The target is a DUF3343 domain-containing protein from Heliomicrobium.

Target sequence: MITFLSPQEAMAAEDRLKAETICCLVVPTPRELGEGCGLSIRIFPGDVERCRGVLGKGSIKARFYAWNGQTAHWREIFGEKPLHLLPGREKC

Starting antibody Fv, numbered sequentially along each chain: VH: EVQLVESGPGLVQPSQSLSITCTVSGFSLTTYPVHWVRQSPGKGLEWLGVILSLGFTFYNAAFISRLSITKDNSKSQVFFKMNSLQPNDTAVYYCDRPGKGGFYIEYWGQGTLVTVSA VL: DVLMTQSPLSLPVSLGDQASISCRSSQTLELSDGTSPLEWYLQKPGQSPKLLIYKASNRAYGVPDRFSGSGSGTDFTLKISRVEAEDLGVYYCFQSFQWPLTFGGGTKLEIK

The two are predicted to dock like this:
Amino acid sequence: MITFLSPQEAMAAEDRLKAETICCLVVPTPRELGEGCGLSIRIFPGDVERCRGVLGKGSIKARFYAWNGQTAHWREIFGEKPLHLLPGREKC
Amino acid sequence: EVQLVESGPGLVQPSQSLSITCTVSGFSLTTYPVHWVRQSPGKGLEWLGVILSLGFTFYNAAFISRLSITKDNSKSQVFFKMNSLQPNDTAVYYCDRPGKGGFYIEYWGQGTLVTVSA
Amino acid sequence: DVLMTQSPLSLPVSLGDQASISCRSSQTLELSDGTSPLEWYLQKPGQSPKLLIYKASNRAYGVPDRFSGSGSGTDFTLKISRVEAEDLGVYYCFQSFQWPLTFGGGTKLEIK
């Protein structure tokens, strides 16, 4: 799940992601992540880093969340930087 | 060519419901959201709500208790329903499409005048 | 809600004059890329509004270059360098940043 500060940014983000052939859906922001008047984008988990690259290139600030099915909650996920610093995780 | 055409009843009695059909062409309702805006002498231009490509809706809080927006993608039609009309709901009603990748309104329908009699 | 305040309410001009219309928002209008989600529309008599300027300063397709938008934050301006008869009507500013989307009260451009 990708969240934005403005509906305008969500629509611009959708346009950029679809131009890169990334599967994405514009949906209402879940109440847990905001007040329920916002727009967000659903993506496949495997596309997270690709989406960060595309939106960062467009200077679109966004937050990324992963669904935890066991706790039934969204959890913010941060960029690669912390993961790249871990032993044995510098690359695939 | 992108076009939106509103079709409404013209005259509505107080406390009755308003139904307007927006027929679109030149784009798909599966690709673009459609906004609704009205224009009245007393309140000027007012944004009423939007229906997104997937069918999710957002309403202006001032209207949310009496407004419903739905659509039929296969017919290229958006349906606007507002309940409990009063004389101050007299306005020209528009259906609108945003620009590509944007949420600002780019294309306007011709508008349909709705008059609520006393 | 974001309140959009336009001034003046009426702007009488002679053909060929420069016109300047102000729009102020009750909140900062700024996207993450630094652009402002503020639009300008012209409504000619008997017609629907038409988009002139989007994101504060970008002319819509087919809009003459005598129209220019500027500003950021809460203070925005539309300028017409040389008013022509076809420019007469009511100008509206609009914000696309927050729910509900809101319009200014309008500025009527008319000939003296």

All structures and binding effects here are computed estimates that have not been tested experimentally.

## Mutant 1

Heavy Gly101 hydrogen-bonds backbone to backbone with target Ala12. Light Ser32 bonds to target Glu9 and Lys61 and packs against Ile60, while light Lys55 grazes target Gln8. What follows from heavy G101N with light S32N and K55H?

Result: Predicted binding is greatly reduced. No reliable pose emerges, and the three changes cannot be judged separately. The parent stays.

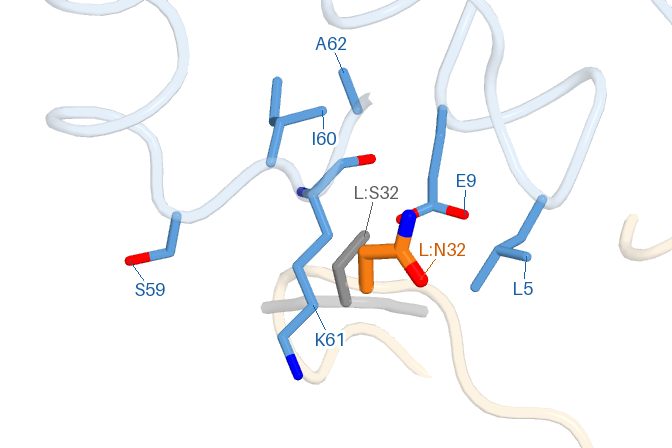
Light S32N overlaid on the parent's pose near target Glu9, Ile60 and Lys61, with the old side chain gray, the new one orange and target residues blue. Here and below, any dashes link polar atoms that lie close in one sampled model; the discussion ignores those that don't recur across predictions.

## Mutant 2

Heavy Leu52 brushes target Val26 and Leu39, heavy Gly101 bonds to target Ala12, and light Asp33 packs and bonds with target Ser59. How do heavy L52I and G101T fare with light D33E?

Result: This mutant is expected to be a much weaker binder, with no dependable pose. Two changes look conservative, which casts suspicion on replacing glycine without proving it.

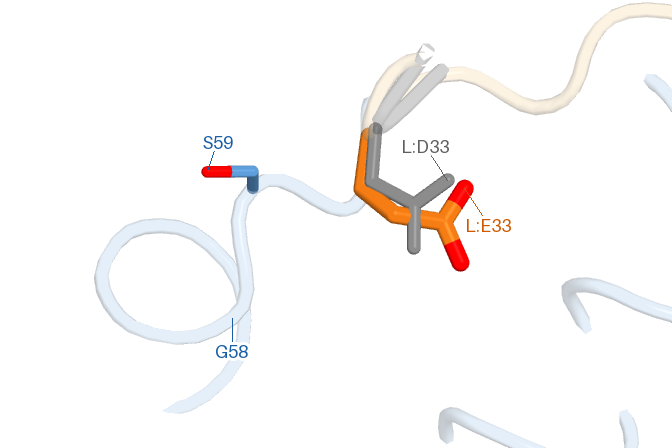
Light D33E overlaid on the parent's pose beside target Gly58 and Ser59.

## Mutant 3

Light Ser32, in CDR-L1, bonds to target Glu9 through both backbone and side chain and also touches Ile60 and Lys61. What does light S32T do alone?

Result: It is predicted to be very harmful, leaving the pose uncertain. Threonine keeps the hydroxyl and adds only a methyl group, and no contacts are available to explain the loss.

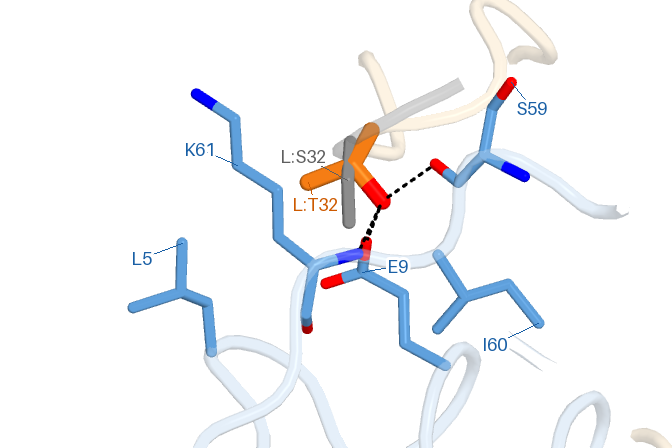
Light S32T near target Glu9, Ile60 and Lys61.

## Mutant 4

Heavy Pro33, in CDR-H1, packs against target Met11. Light Pro37 skims target Gln8, and light Leu38 has no steady contact. What happens with heavy P33L plus light P37A and L38V?

Result: Predicted binding is improved, and this mutant becomes the parent. Heavy Leu33 still meets Met11, and the new light residues contribute little contact. Light Ser32 gains a bond to target Ser59, while heavy Phe103 loses target Leu39. Leucine may fit the flexible, nonpolar methionine better, though the changes are not separated here.

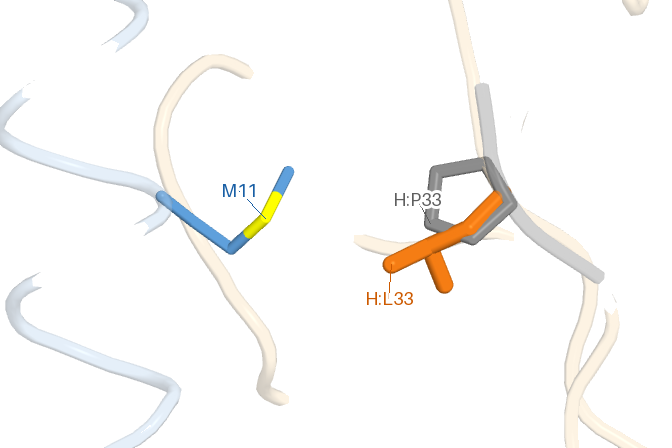
Heavy P33L beside target Met11.

## Mutant 5

Light Ser96, in CDR-L3, hydrogen-bonds to and packs against target Gln8. How does light S96H compare?

Result: The mutant is expected to be a stronger binder and is carried forward. His96 packs on Gln8 without serine's bond. Heavy Gly101 gains a backbone bond to Gln8 and light Trp99 packs on target Cys37, while light Asp33's packing on target Ser59 and light Phe97's bond to target Ser6 disappear. The larger ring may help seat Gln8 between the chains.

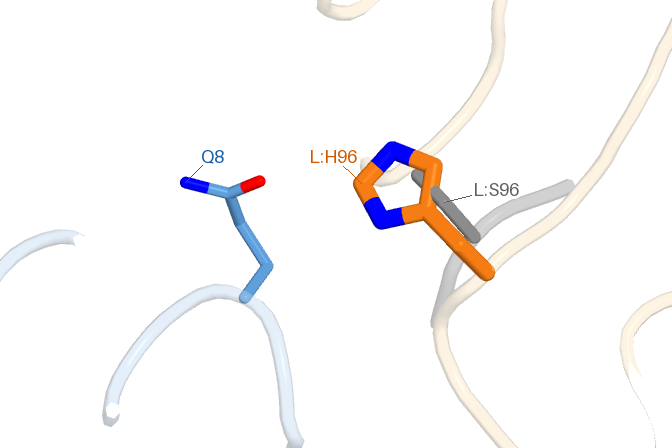
Light S96H beside target Gln8.

## Mutant 6

Light His96 rests against target Gln8, whereas light Ala37 and Gln98 make no lasting contact. What if light A37P and H96S restore the starting residues, alongside light Q98N?

Result: Predicted binding is sharply reduced. Ser96 only grazes target Ser6, Pro7 and Gln8, Pro37 skims Gln8, and Asn98 makes no steady contact, although light Phe97 regains its Ser6 bond. Losing histidine's packing is a plausible cause, but the other changes may contribute.

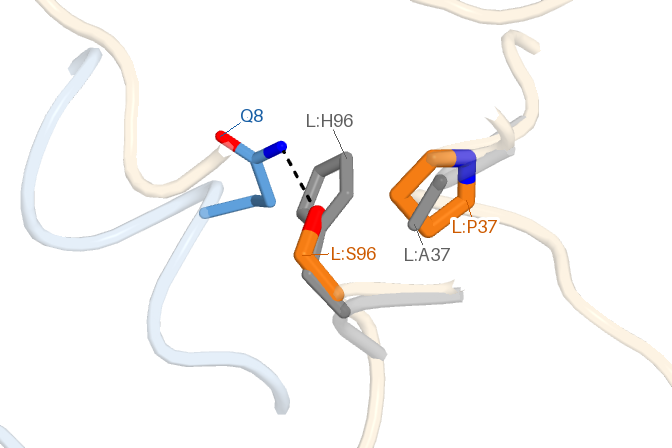
Light H96S and A37P around target Gln8.

## Mutant 7

Heavy Phe56 covers target Val27 and Pro28, and heavy Gly102 brushes target Gln8 and Met11. Light Leu31 packs on target Gln8 and Glu9, and light Phe97 on target Ser6. What comes of heavy F56H and G102D with light L31Y and F97L?

Result: The combination is predicted to be very harmful and yields no trustworthy pose. A more polar ring on a nonpolar patch, or a new charge near Met11, could be responsible.

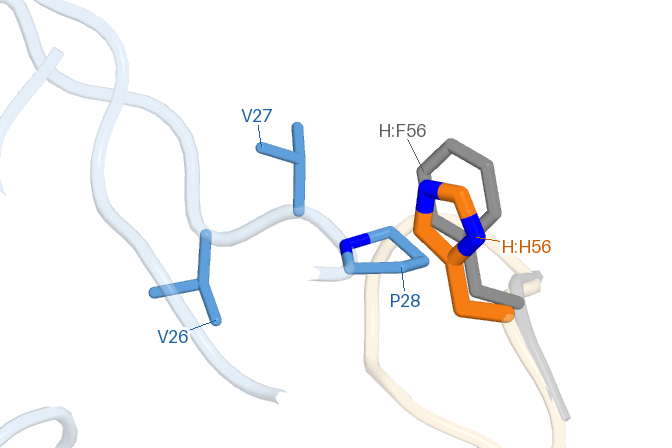
Heavy F56H overlaid on the parent's pose by target Val26, Val27 and Pro28.

## Mutant 8

Light Trp99 packs on target Pro7 and Cys37 and bonds to the Cys37 backbone. Heavy Thr30, heavy Gly99 and light Thr35 lack steady contacts. What is the effect of heavy T30S and G99S with light T35S and W99M?

Result: Predicted binding is improved, making this the new parent. Met99 keeps only the Cys37 packing, and the serines make no steady contact. Light His96 gains a bond to target Gln8, and light Phe97 one to target Ser6. Slimmer methionine may let CDR-L3 settle, or the serines may reshape the loops.

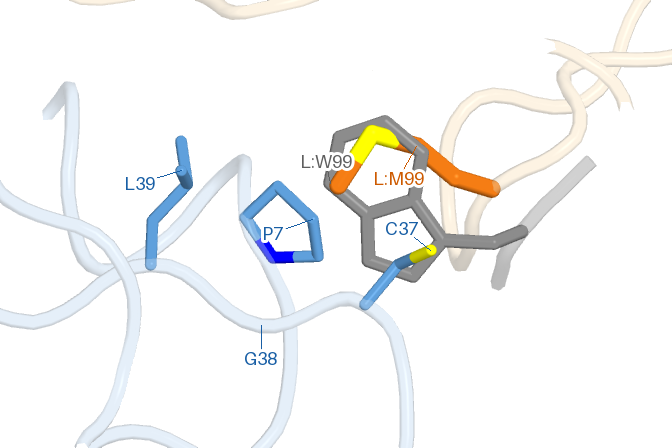
Light W99M near target Pro7, Cys37 and Leu39.

## Mutant 9

Light Ser32 now bonds to target Glu9 and both bonds and packs with target Lys61. What does removing its side chain through light S32G do?

Result: Predicted binding is essentially unchanged, and the parent is kept. Gly32 retains only the backbone bond to Glu9, suggesting that the hydroxyl is dispensable in this parent.

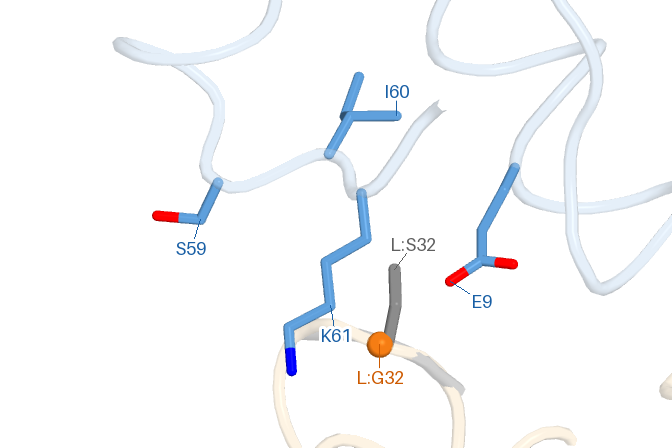
Light S32G near target Glu9 and Lys61.

## Mutant 10

Heavy Leu54 touches target Leu25, and heavy Phe58 covers target Pro28, Cys37 and Leu39. Heavy Gly101 bonds to target Gln8 and Ala12, while light Leu31 packs on Gln8 and Glu9. How do heavy L54F, F58L and G101K fare with light L31M?

Result: A much weaker binder is expected. Phe54, Leu58 and Met31 keep the same partners, and heavy Leu52 gains target Val27. Lys101, however, loses the Ala12 bond and takes over the salt bridge to target Asp15 from heavy Lys100, while heavy Phe103 stops packing on Gln8. The new lysine may disturb CDR-H3 while merely replacing an existing charge pair.

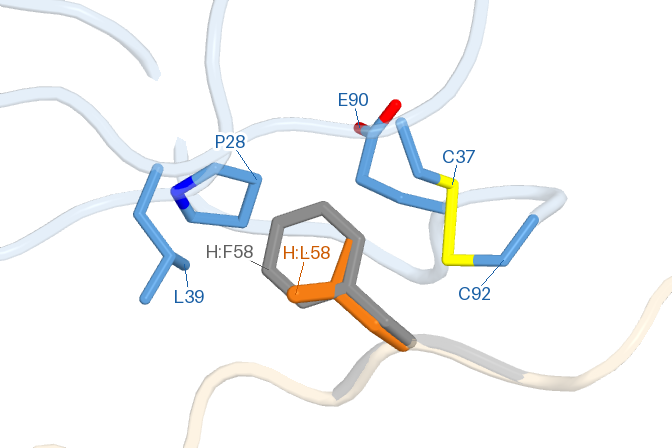
Heavy F58L near target Pro28, Cys37 and Leu39, with the parent overlaid on the mutant's pose.

## Mutant 11

Heavy Leu52 and Phe58 both pack on target Leu39, with Phe58 also covering Pro28 and Cys37. Heavy Gly101 bonds to target Gln8 and Ala12. What do heavy L52F, F58P and G101E bring?

Result: Predicted binding is greatly reduced, and no convincing pose forms. Proline removes a broad aromatic face, and glutamate could repel target Asp15, but neither effect is isolated.

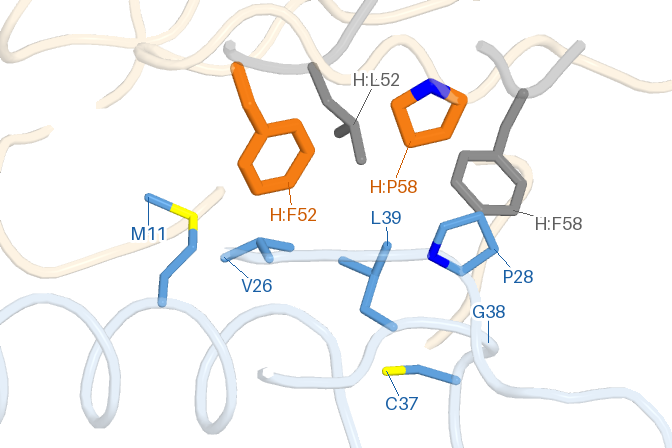
Heavy F58P and L52F near target Pro28, Cys37 and Leu39.

## Mutant 12

Heavy Gly101, in CDR-H3, bonds through its backbone to Gln8 and Ala12 of the target helix. What does heavy G101F do by itself?

Result: This single change is predicted to be very harmful, with no reliable pose. Every mutant replacing this glycine has fared badly, suggesting that the loop needs its small size or flexibility to approach the helix.

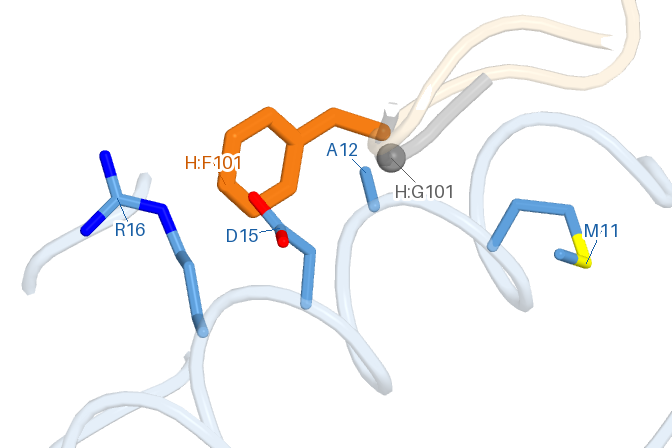
Heavy G101F overlaid on the parent's pose near target Met11, Ala12, Asp15 and Arg16.

## Mutant 13

Heavy Leu33 packs against target Met11. What happens when heavy L33P restores the starting residue?

Result: The mutant is expected to be a far weaker binder. Pro33 still touches Met11 and light Met99 gains target Pro7, but heavy Phe103 loses its packing on target Gln8. Leucine therefore matters in this parent, perhaps by filling the space better and supporting CDR-H3.

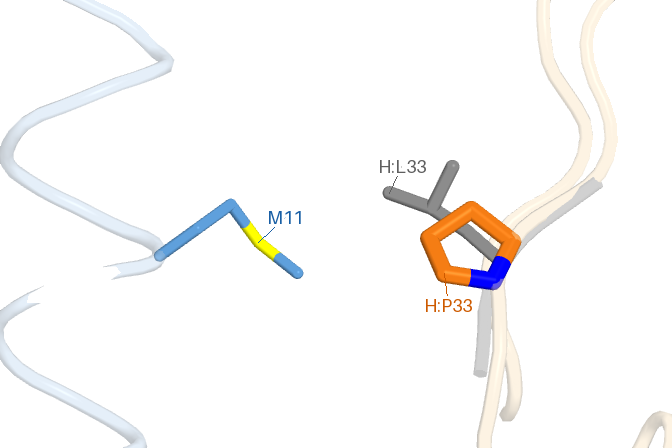
Heavy L33P beside target Met11.

## Mutant 14

Heavy Leu54 meets target Leu25, and heavy Gly102 skims target Gln8 and Met11. Light Ser32 engages target Glu9 and Lys61, while light Phe97 packs on target Leu5 and Ser6 and bonds to Ser6. What follows from heavy L54F and G102S with light S32F and F97Y?

Result: Predicted binding is much reduced. Phe54 and Ser102 keep similar contacts, and Phe32 packs on Leu5, Glu9 and Lys61, but Tyr97 hardly reaches the target. Light Met99 replaces heavy Leu52 on target Leu39, and Gln8 loses heavy Phe103's packing and light His96's bond. Together, the larger side chains may shift the interface.

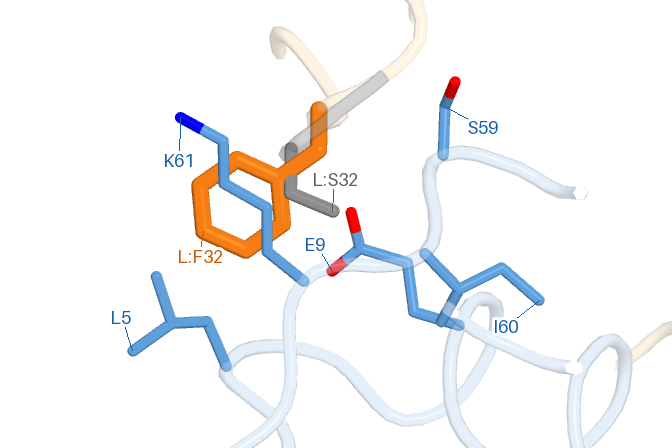
Light S32F near target Leu5, Glu9 and Lys61.

## Mutant 15

Heavy Phe103 packs on target Pro7, Gln8, Met11 and Leu39 and bonds to Gln8, which heavy Tyr104 grazes. Light Ser32 holds target Glu9 and Lys61, and light Phe97 covers target Leu5 and Ser6. How do heavy F103P and Y104S fare with light S32G and F97L?

Result: The set is predicted to be very harmful and gives no dependable pose. S32G alone appears harmless, pointing toward the lost aromatics. Phe103 is a likely suspect, since proline lacks both its broad face and a backbone hydrogen-bond donor.

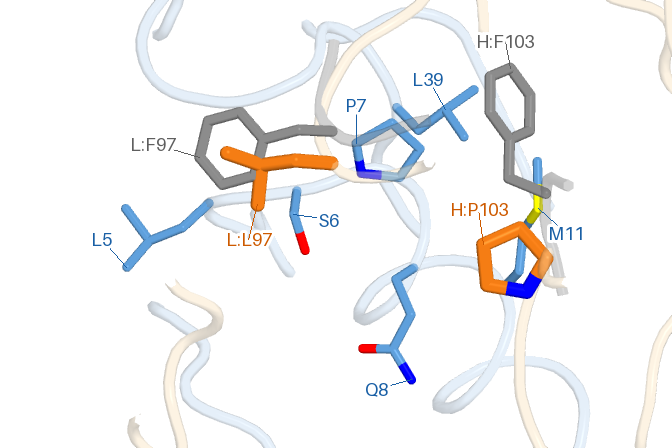
Heavy F103P and light F97L near target Leu5, Ser6, Pro7, Gln8, Met11 and Leu39.

## Mutant 16

Light Ser32 bonds to target Glu9 and Lys61. What does light S32T do in the current parent?

Result: It is predicted to be harmless, with no clear gain, so the parent stays. Thr32 keeps the Glu9 bonds and packs on target Leu5, Glu9 and Lys61, losing the Lys61 bond. The contrast with mutant 3 suggests that tolerance here depends on the rest of the antibody.

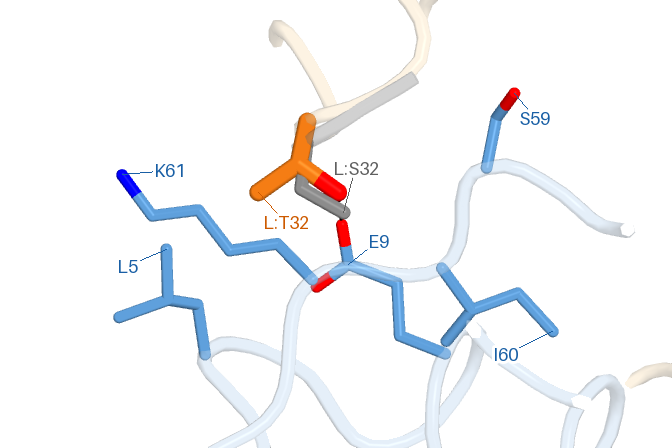
Light S32T near target Leu5, Glu9 and Lys61.

## What the predictions favor

The best design is mutant 8, which carries heavy T30S, P33L and G99S with light T35S, P37A, L38V, S96H and W99M. It has a confidently modeled interface and is expected to be a much stronger binder than the start.

Final sequence: VH: EVQLVESGPGLVQPSQSLSITCTVSGFSLSTYLVHWVRQSPGKGLEWLGVILSLGFTFYNAAFISRLSITKDNSKSQVFFKMNSLQPNDTAVYYCDRPSKGGFYIEYWGQGTLVTVSA VL: DVLMTQSPLSLPVSLGDQASISCRSSQTLELSDGSSAVEWYLQKPGQSPKLLIYKASNRAYGVPDRFSGSGSGTDFTLKISRVEAEDLGVYYCFQHFQMPLTFGGGTKLEIK

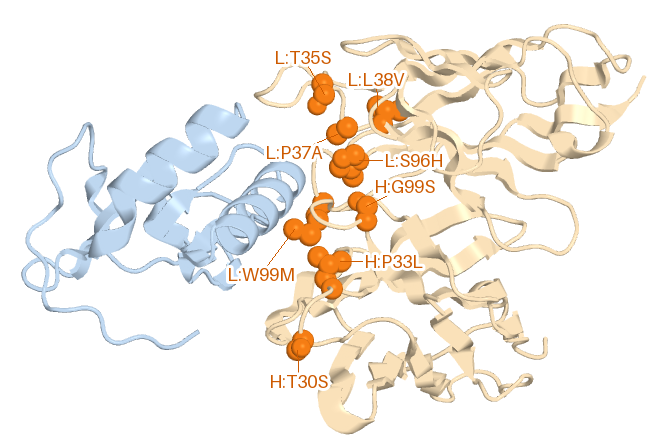
The final complex, with the target pale blue, the binder pale orange and side chains differing from the start shown as orange spheres.

The predictions favor a close fit around the target helix: histidine at light 96 against Gln8, leucine at heavy 33 against Met11, and glycine at heavy 101 beside Ala12. Heavy Phe103 spans Pro7, Gln8 and Met11, and heavy Lys100 pairs with Asp15, though neither is tested alone.

Nonpolar heavy Leu52, Leu54, Phe56 and Phe58 cover the target patch of Leu25, Val27, Pro28 and Leu39. Light Leu31, Phe97 and Met99 meet target Glu9, Ser6 and Cys37, respectively. In the final design, light 32 accepts serine, glycine or threonine, all keeping a backbone bond to target Glu9.

The predictions argue most directly against bulk at heavy 101 and proline at heavy 33. They also disfavor, on evidence from combined changes only, replacing the interface phenylalanines or heavy Gly102.